The target was lipid A 3-O-deacylase (PagL) from Aeromonas sp. RU39B: MHKVRTTHHIKRLPWIGGFMHNKGVVTAFMLLMAGSQVQAQESAMTLRLGQEFKHSGFDSQTVDIRWQQSVWQWGDSPCGLALGLRAGAMEVESDRAIRVGGGGSAYCQWENWRVWIPLDAIWLSKYRFSHNHDHLDYGGHIQFTSGLGVGYRFADRWLVGYQYEHMSNSNLYDANPGGEFHTLLVSYFF

The starting binder was a nanobody, numbered sequentially along its chain: QVQLVESGGGLVQAGGSLRLSCGASGTVYSITAMGWYRQASGKQRELVASINSIGRTKYADSVKGRFTISRDNAKNTVYLQMNSLKPEDTAVYYCKAKKYDLLKPEDYWGQGTQVTVSS

Computed backbone of the complex, before any changes:
């Protein structure tokens, strides 16, 4: 007998904890890494955990997995472009939404450091959230994200880092409060 | 610091083939390109082939169609397959890696491996 209901003592991150226990997610991540043998390390898989900070009346967290592949390098410089796809979830209080999409990232890497600017389009499965008579309405299903990341490479293929993420629907809808997230991440290059 | 170790050189008859290897170790994450240069006796060192971190290649005109550069990313190793060798290909072949210290490019060189093509 297993208990899959929300736990009353871990209120702040209940579904992320449950999500991390999901063997399907760990298995999918491991299979993706195994299928990328003998590559230029031009690809990466990133796991990101995030916390929204713009709407202080709401407890909002995210988890994402993003695959990306370098597709351009300016000559022999340390800078290039990558394309990527992402899937994840956003939980606002007790409500959950799926976030899926993709886009591009411009990056530079030197020494052990990497900086990047991502730009994605994403689809939200749910864009209205409520808590204690307040509501947070992102306006619609289509959102755009941009950001700035910095990370540190270690052990050949690994990176740990931070990415600020801005989410906005670019006024495609009547409401556009936007979202701002602090995210921590780990990437594996292959 | 990056260390480069070449191997695979030797003596070969004209028309023959050799495969050079260059393994990189050290702080290899930031290598932006690797390649092969050669220097014949009394001449300046010249580019033979290079490959950047996403796999784009460059070749000297004198070796196009005969030489192929490739890499094994898991081992940070580049290879130079040299086919249809000519006596003019006789030289010391050096592996080179380029990386950046922020804005400043830095070049790292191997010790070199001799290739001798006899007629």
């Amino acid at each position: 007998m297993h208990k899959v209901r929300t736990t009353h003592h871990i209120k702040r991150l209940p579904w992320i904890g449950g999500f991390m226990h999901n063997k399907g997610v760990v298995t999918a991540f491991m299979l993706l890494m195994a299928g990328s043998q003998v590559q230029a390390q031009e690809s990466a898989m990133t796991l990101r955990l995030g916390q929204e900070f713009k709407h202080s009346g709401f407890d909002s967290q995210t988890v994402d997995i993003r695959w990306q592949q370098s597709v351009w390098q300016w000559g022999d410089s340390p800078c290039g472009l990558a394309l990527g796809l992402r899937a994840g979830a956003m939980e606002v209080e007790s409500d959950r939404a799926i976030r899926v999409g993709g886009g591009g990232s411009a990056y530079c890497q030197w020494e052990n450091w990497r900086v990047w600017i991502p730009l994605d389009a994403i689809w939200l499965s749910k864009y209205r959230f409520s808590h204690n008579h307040d509501h947070l309405d992102y306006g619609g299903h289509i959102q755009f994200t941009s950001g700035l990341g910095v990370g540190y490479r270690f052990a050949d293929r690994w990176l740990v880092g931070y990415q600020y993420e801005h989410m906005s629907n670019s006024n495609l809808y009547d409401a556009n409060p936007g979202g701002e997230f602090h995210t921590l991440l780990v990437s594996y290059f292959f | 610091q990056v260390q480069l170790v070449e191997s695979g050189g030797g003596l070969v008859q004209a028309g023959g083939s050799l495969r050079l290897s260059c393994g990189a170790s050290g702080t290899v994450y930031s290598i932006t390109a690797m390649g092969w240069y050669r220097q014949a006796s009394g001449k300046q060192r010249e580019l033979v082939a290079s490959i950047n971190s996403i796999g784009r290649t460059k070749y000297a005109d004198s070796v196009k169609g005969r030489f192929t550069i490739s890499r094994d990313n898991a081992k940070n190793t580049v290879y130079l397959q040299m086919n249809s060798l000519k006596p003019e290909d006789t030289a010391v072949y050096y592996c080179k890696a380029k990386k950046y210290d922020l804005l400043k490019p830095e070049d790292y060189w191997g010790q070199g491996t001799q290739v001798t093509v006899s007629s």

All structures and outcomes described here were computed, and none was measured in an experiment.

The first round made the mutation S53N in CDR2, and this variant was predicted to bind more strongly than the starting design. Serine had hydrogen-bonded to the target's Q73 through both its backbone and its side chain, whereas asparagine kept only the backbone bond. The contacts therefore did not explain the gain. S53N was carried forward as the running best.

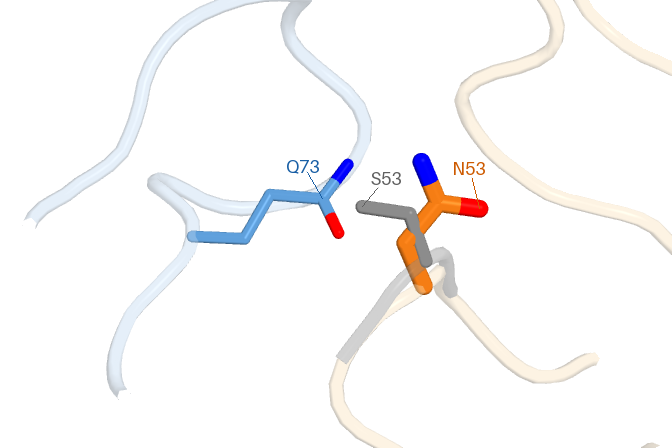
S53N beside the target's Q73, with the old side chain in gray, the new one in orange and target residues in blue. The close-ups each come from a single predicted structure, whose polar contacts are dashed; the discussion ignores those that don't recur across predictions.

With K98R in CDR3, the binder likely ranked alongside the running best. Lysine had rested against the target's D76 and formed a salt bridge with it, and arginine did the same. Either positive side chain apparently suited this aspartate, and the mutation was set aside.

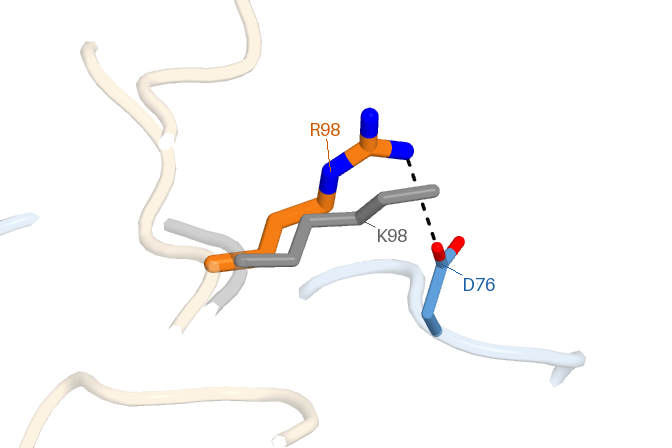
K98R beside the target's D76.

Together, I54D in CDR2 and L102F in CDR3 seemed to diminish predicted affinity. I54 had lain against the target's V71, W72 and Q73. Aspartate gave up V71 while adding hydrogen bonds to Q41 and Q73. F102 stayed against the target's W110 but lacked leucine's backbone bond to it. A charge beside the greasy V71 and W72 may have been costly, although the two mutations could not be judged separately. Neither was kept.

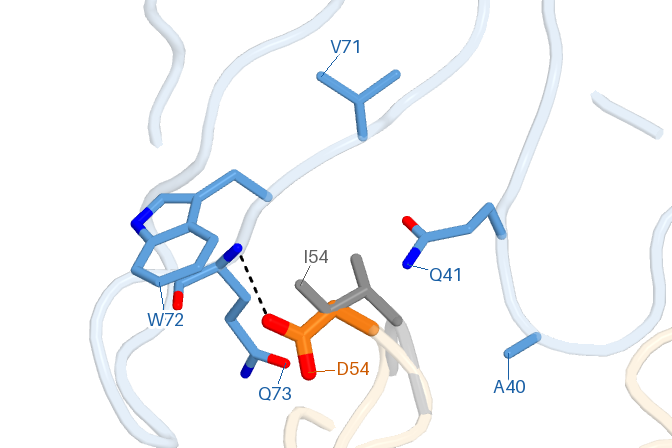
I54D with the target's A40, Q41, V71, W72 and Q73.

The variant with I54A and K98R was predicted to be a stronger binder than the running best. Alanine sat against the target's S70, V71 and W72, and R98 kept the salt bridge to D76. The binder's N53 gained a backbone-to-backbone hydrogen bond with the target's E42, while framework residues R71 and N73 bonded to the backbone of the target's A40 and Q39. Since K98R alone had made little difference, alanine was the likelier cause, perhaps because its small size let CDR2 settle closer. Both mutations entered the running best.

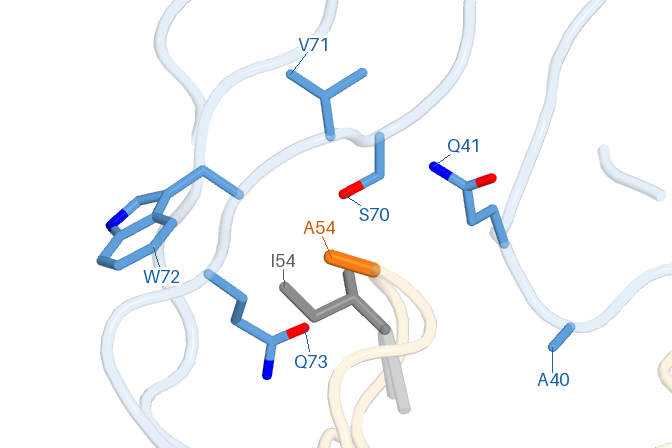
I54A with the target's A40, Q41, S70, V71, W72 and Q73.

With Y100F in CDR3, the binder likely ranked level with the running best. Phenylalanine preserved tyrosine's contacts with the target's S77 and P78 and its backbone bond with E111, and it also touched D76. The hydroxyl group thus appeared dispensable. The running best stayed as it was.

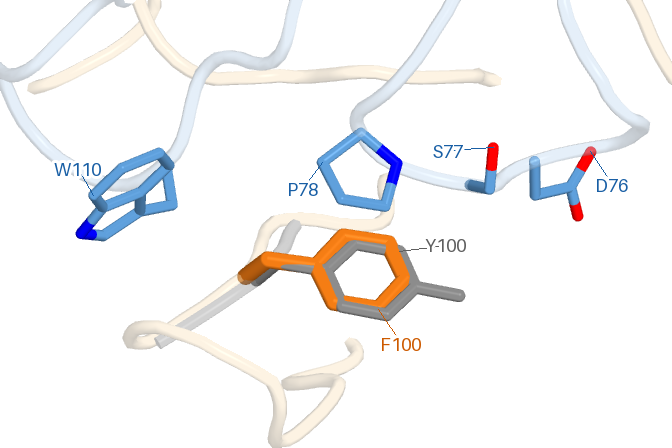
Y100F with the target's D76, S77, P78 and W110.

Y100E seemed to diminish affinity sharply in the prediction. Glutamate still reached the target's D76, S77 and P78, but the backbone bond with E111 disappeared, as did the contact between the binder's R56 and the target's W72. Aromatic rings stack well against proline, so the mutation probably traded a good partner for P78 for a negative charge unwelcome near D76. It was discarded.

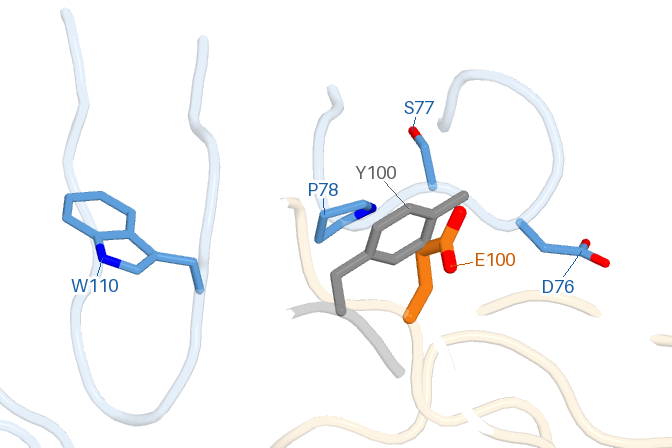
Y100E with the target's D76, S77, P78 and W110.

The T32Y variant, altered in CDR1, was predicted to be a far weaker binder than the running best. Threonine had bonded to the target's Q73 through its backbone and to the backbone of D76 through its hydroxyl, while nestling against S77 and P78. With tyrosine, the binder could not be placed reliably on the target. The large ring probably did not fit this snug site, and threonine stayed.

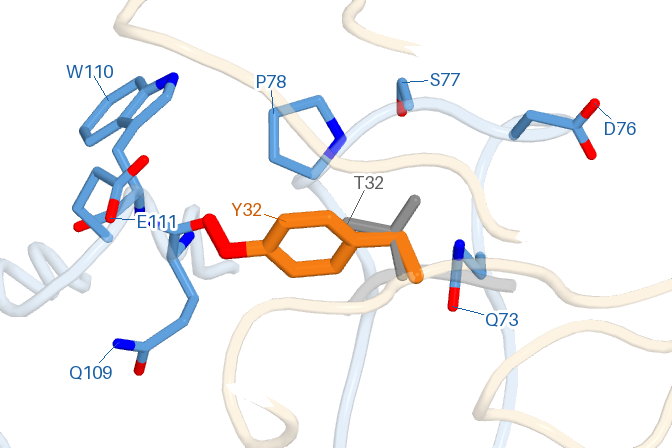
T32Y with the target's Q73, D76, S77, P78, Q109, W110 and E111.

With T32K and A33N in CDR1 and K99I and D101A in CDR3, the binder likely ranked far below the running best. Beforehand, T32 and A33 had both met the target's D76, K99 had had no lasting partner, and D101 had sat near the like charge of the target's E111. The variant gave no trustworthy complex from which to read new contacts. Another long side chain at 32 was a plausible culprit, but any of the four could have contributed, and all were dropped.

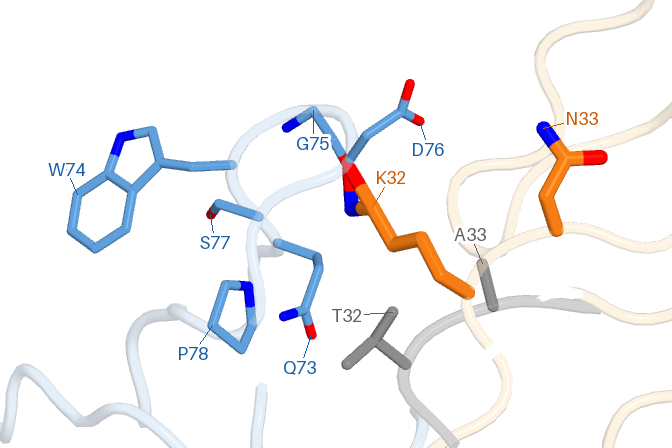
T32K and A33N with the target's Q73, W74, G75, D76, S77 and P78.

The combination of Y29Q and T32S in CDR1 with I51L and A54V in CDR2 seemed to lower predicted affinity. Y29 had spread across the target's E111, N112 and D156, with backbone bonds to Q109 and R153. Glutamine retained only the Q109 bond and a contact with R153. Serine kept threonine's hydrogen bonds but lost the target's S77 and P78, suggesting a role for the missing methyl group. L51 lost a faint contact with the target's A40, and V54 added one with Q73, while the bonds to E42 and A40 gained in the fourth round vanished. These losses may have added up, and the set was not adopted.

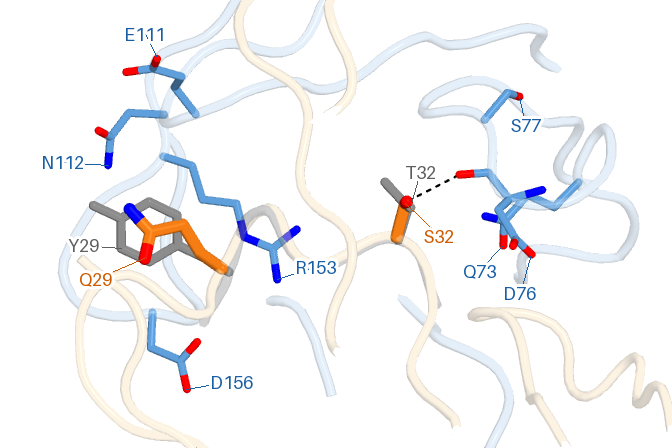
Y29Q and T32S with the target's Q73, D76, S77, E111, N112, R153 and D156.

The variant carrying Y29W, N53D, G55K and Y100T, spread over all three CDRs, was predicted to bind far more weakly than the running best. No dependable binding arrangement emerged. The mutations had enlarged the ring at 29, put an acid at 53 near the target's E42, replaced a glycine that grazed A40 and Q41, and removed the ring beside P78. Each was a conceivable source of trouble, and none was retained.

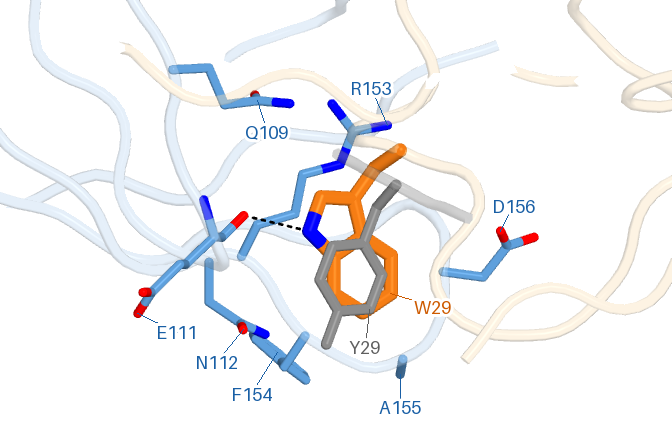
Y29W with the target's Q109, E111, N112, R153, F154, A155 and D156.

With Y29R and N53T, the binder likely ranked below the running best. Arginine formed salt bridges with the target's E111 and D156, but it approached the positive R153 and lost tyrosine's bond to Q109. Threonine bonded to the target's Q73 much as the original serine had, without asparagine's link to E42. The binder also shifted, taking its A54 away from the target's S70 and V71. The new salt bridges apparently did not repay these losses, and the pair was left behind.

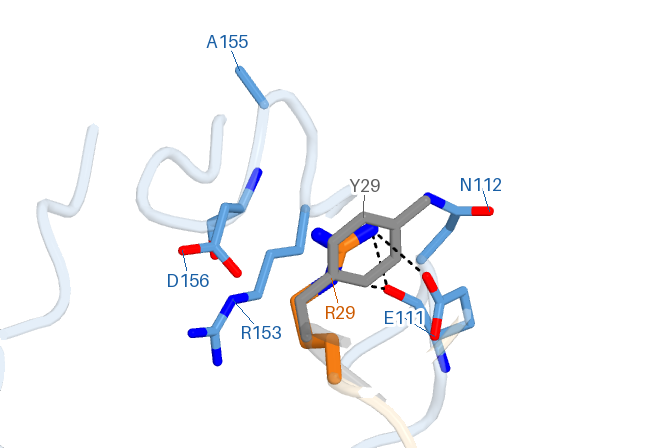
Y29R with the target's E111, N112, R153, A155 and D156.

S30D in CDR1 seemed to leave predicted affinity intact. Aspartate stayed against the target's E111, as serine had, and added a hydrogen bond to its backbone. Any benefit may have been offset by bringing two acids together. The running best kept its serine.

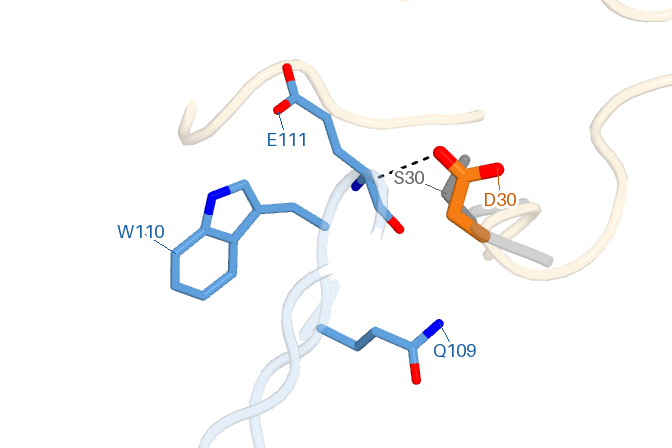
S30D with the target's Q109, W110 and E111.

The variant with N53S, A54E and R56S in CDR2 and K99R in CDR3 was predicted to be much weaker than the running best. S53 lost the backbone bond with the target's E42, and S56 no longer reached W72. E54 left the target's V71 and made hydrogen bonds to S70 and Q73, while R99 gained a salt bridge with E111. The binder's Y29, R71 and N73 also lost hydrogen bonds to the target. As in the third round, an acid at 54 accompanied a decline, though it was not tested alone. All four mutations were rejected.

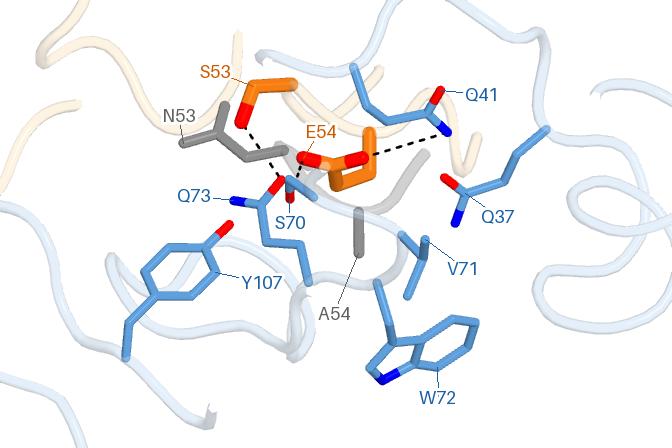
A54E and N53S with the target's Q37, Q41, S70, V71, W72, Q73 and Y107.

With V28F in CDR1, R56N in CDR2, and Y100F and L102F in CDR3, the binder likely ranked above the running best. V28 had only brushed the target's D156, but now the backbones of binder residues 27 to 29 all bonded to it, and Y29 left the target's N112 to lie against R157, F189 and F190. N56 preserved arginine's contact with the target's W72 and added a bond to the backbone of Q73. F100 covered the target's D76 to P78 but lost the backbone bond with E111, while F102 added a backbone bond to leucine's contact with W110. Y100F had been neutral alone, so the gain probably involved the others, though no single one could be credited. All four were carried forward.

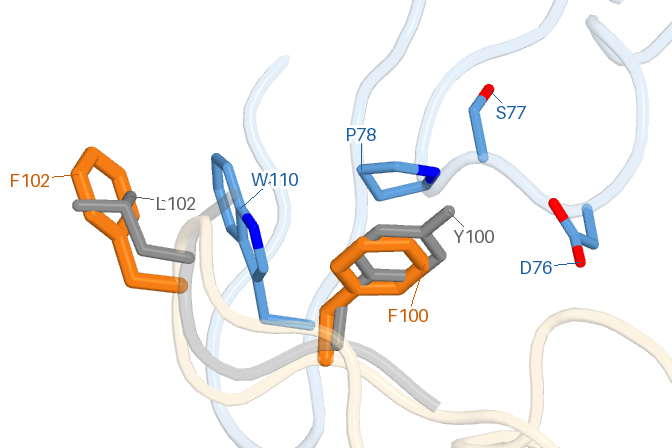
Y100F and L102F with the target's D76, S77, P78 and W110.

Y29V, T32N, N52T and F100K, again spanning the three CDRs, seemed to cut predicted affinity severely. They removed the ring lying on the target's F189 and F190, the threonine bonded to D76, the asparagine that met Q73 and the backbone of G75, and the ring against P78. No credible complex was obtained, plausibly because so many anchors changed at once. The running best was unchanged.

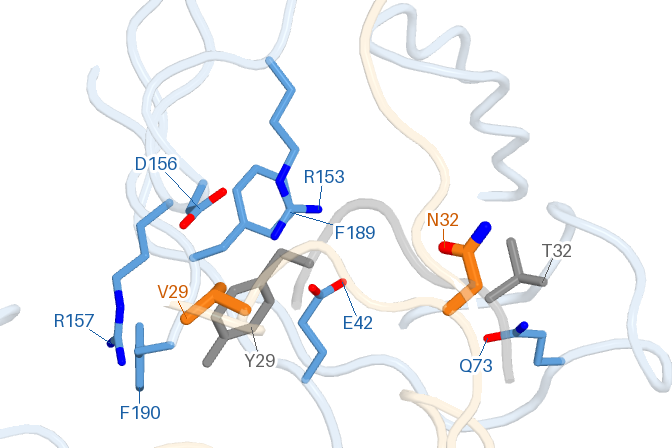
Y29V and T32N with the target's E42, Q73, R153, D156, R157, F189 and F190.

The overall best design came from the fourteenth round and carried V28F, S53N, I54A, R56N, K98R, Y100F and L102F. Its interface was modelled with confidence, and it was predicted to bind far better than the starting design.

Its sequence was: QVQLVESGGGLVQAGGSLRLSCGASGTFYSITAMGWYRQASGKQRELVASINNAGNTKYADSVKGRFTISRDNAKNTVYLQMNSLKPEDTAVYYCKARKFDFLKPEDYWGQGTQVTVSS

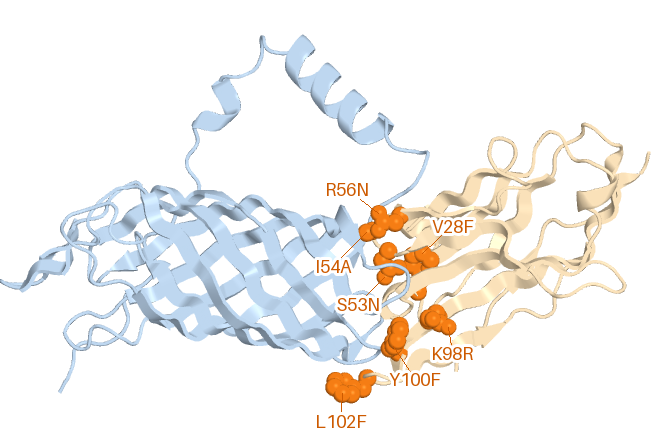
The whole final complex, with the target in pale blue, the binder in pale orange and the side chains that differ from the start as orange spheres.

The predictions favored a binder that gripped the target's stretch from S70 to P78. Threonine at binder position 32 supplied a compact hydrogen-bonding side chain for the D76 loop, with an aromatic ring at 100 against P78 and either lysine or arginine at 98 opposite D76. In CDR2, the preferred arrangement was asparagine at 52 and 53 beside the target's Q73 and E42, a small alanine at 54, and a side chain at 56 that reached W72. Around this core, the best design kept tyrosine at 29, bonded its CDR1 backbone to the target's D156, and set a hydrophobic residue at 102 against W110.

The predictions argued against bulk at binder position 32 and glutamate at 100. They also disfavored acids at 54 and replacements for Y29, although those were tested only in combination. Additional hydrogen bonds or salt bridges were no guarantee of better predicted binding, particularly when close existing contacts were lost along the way.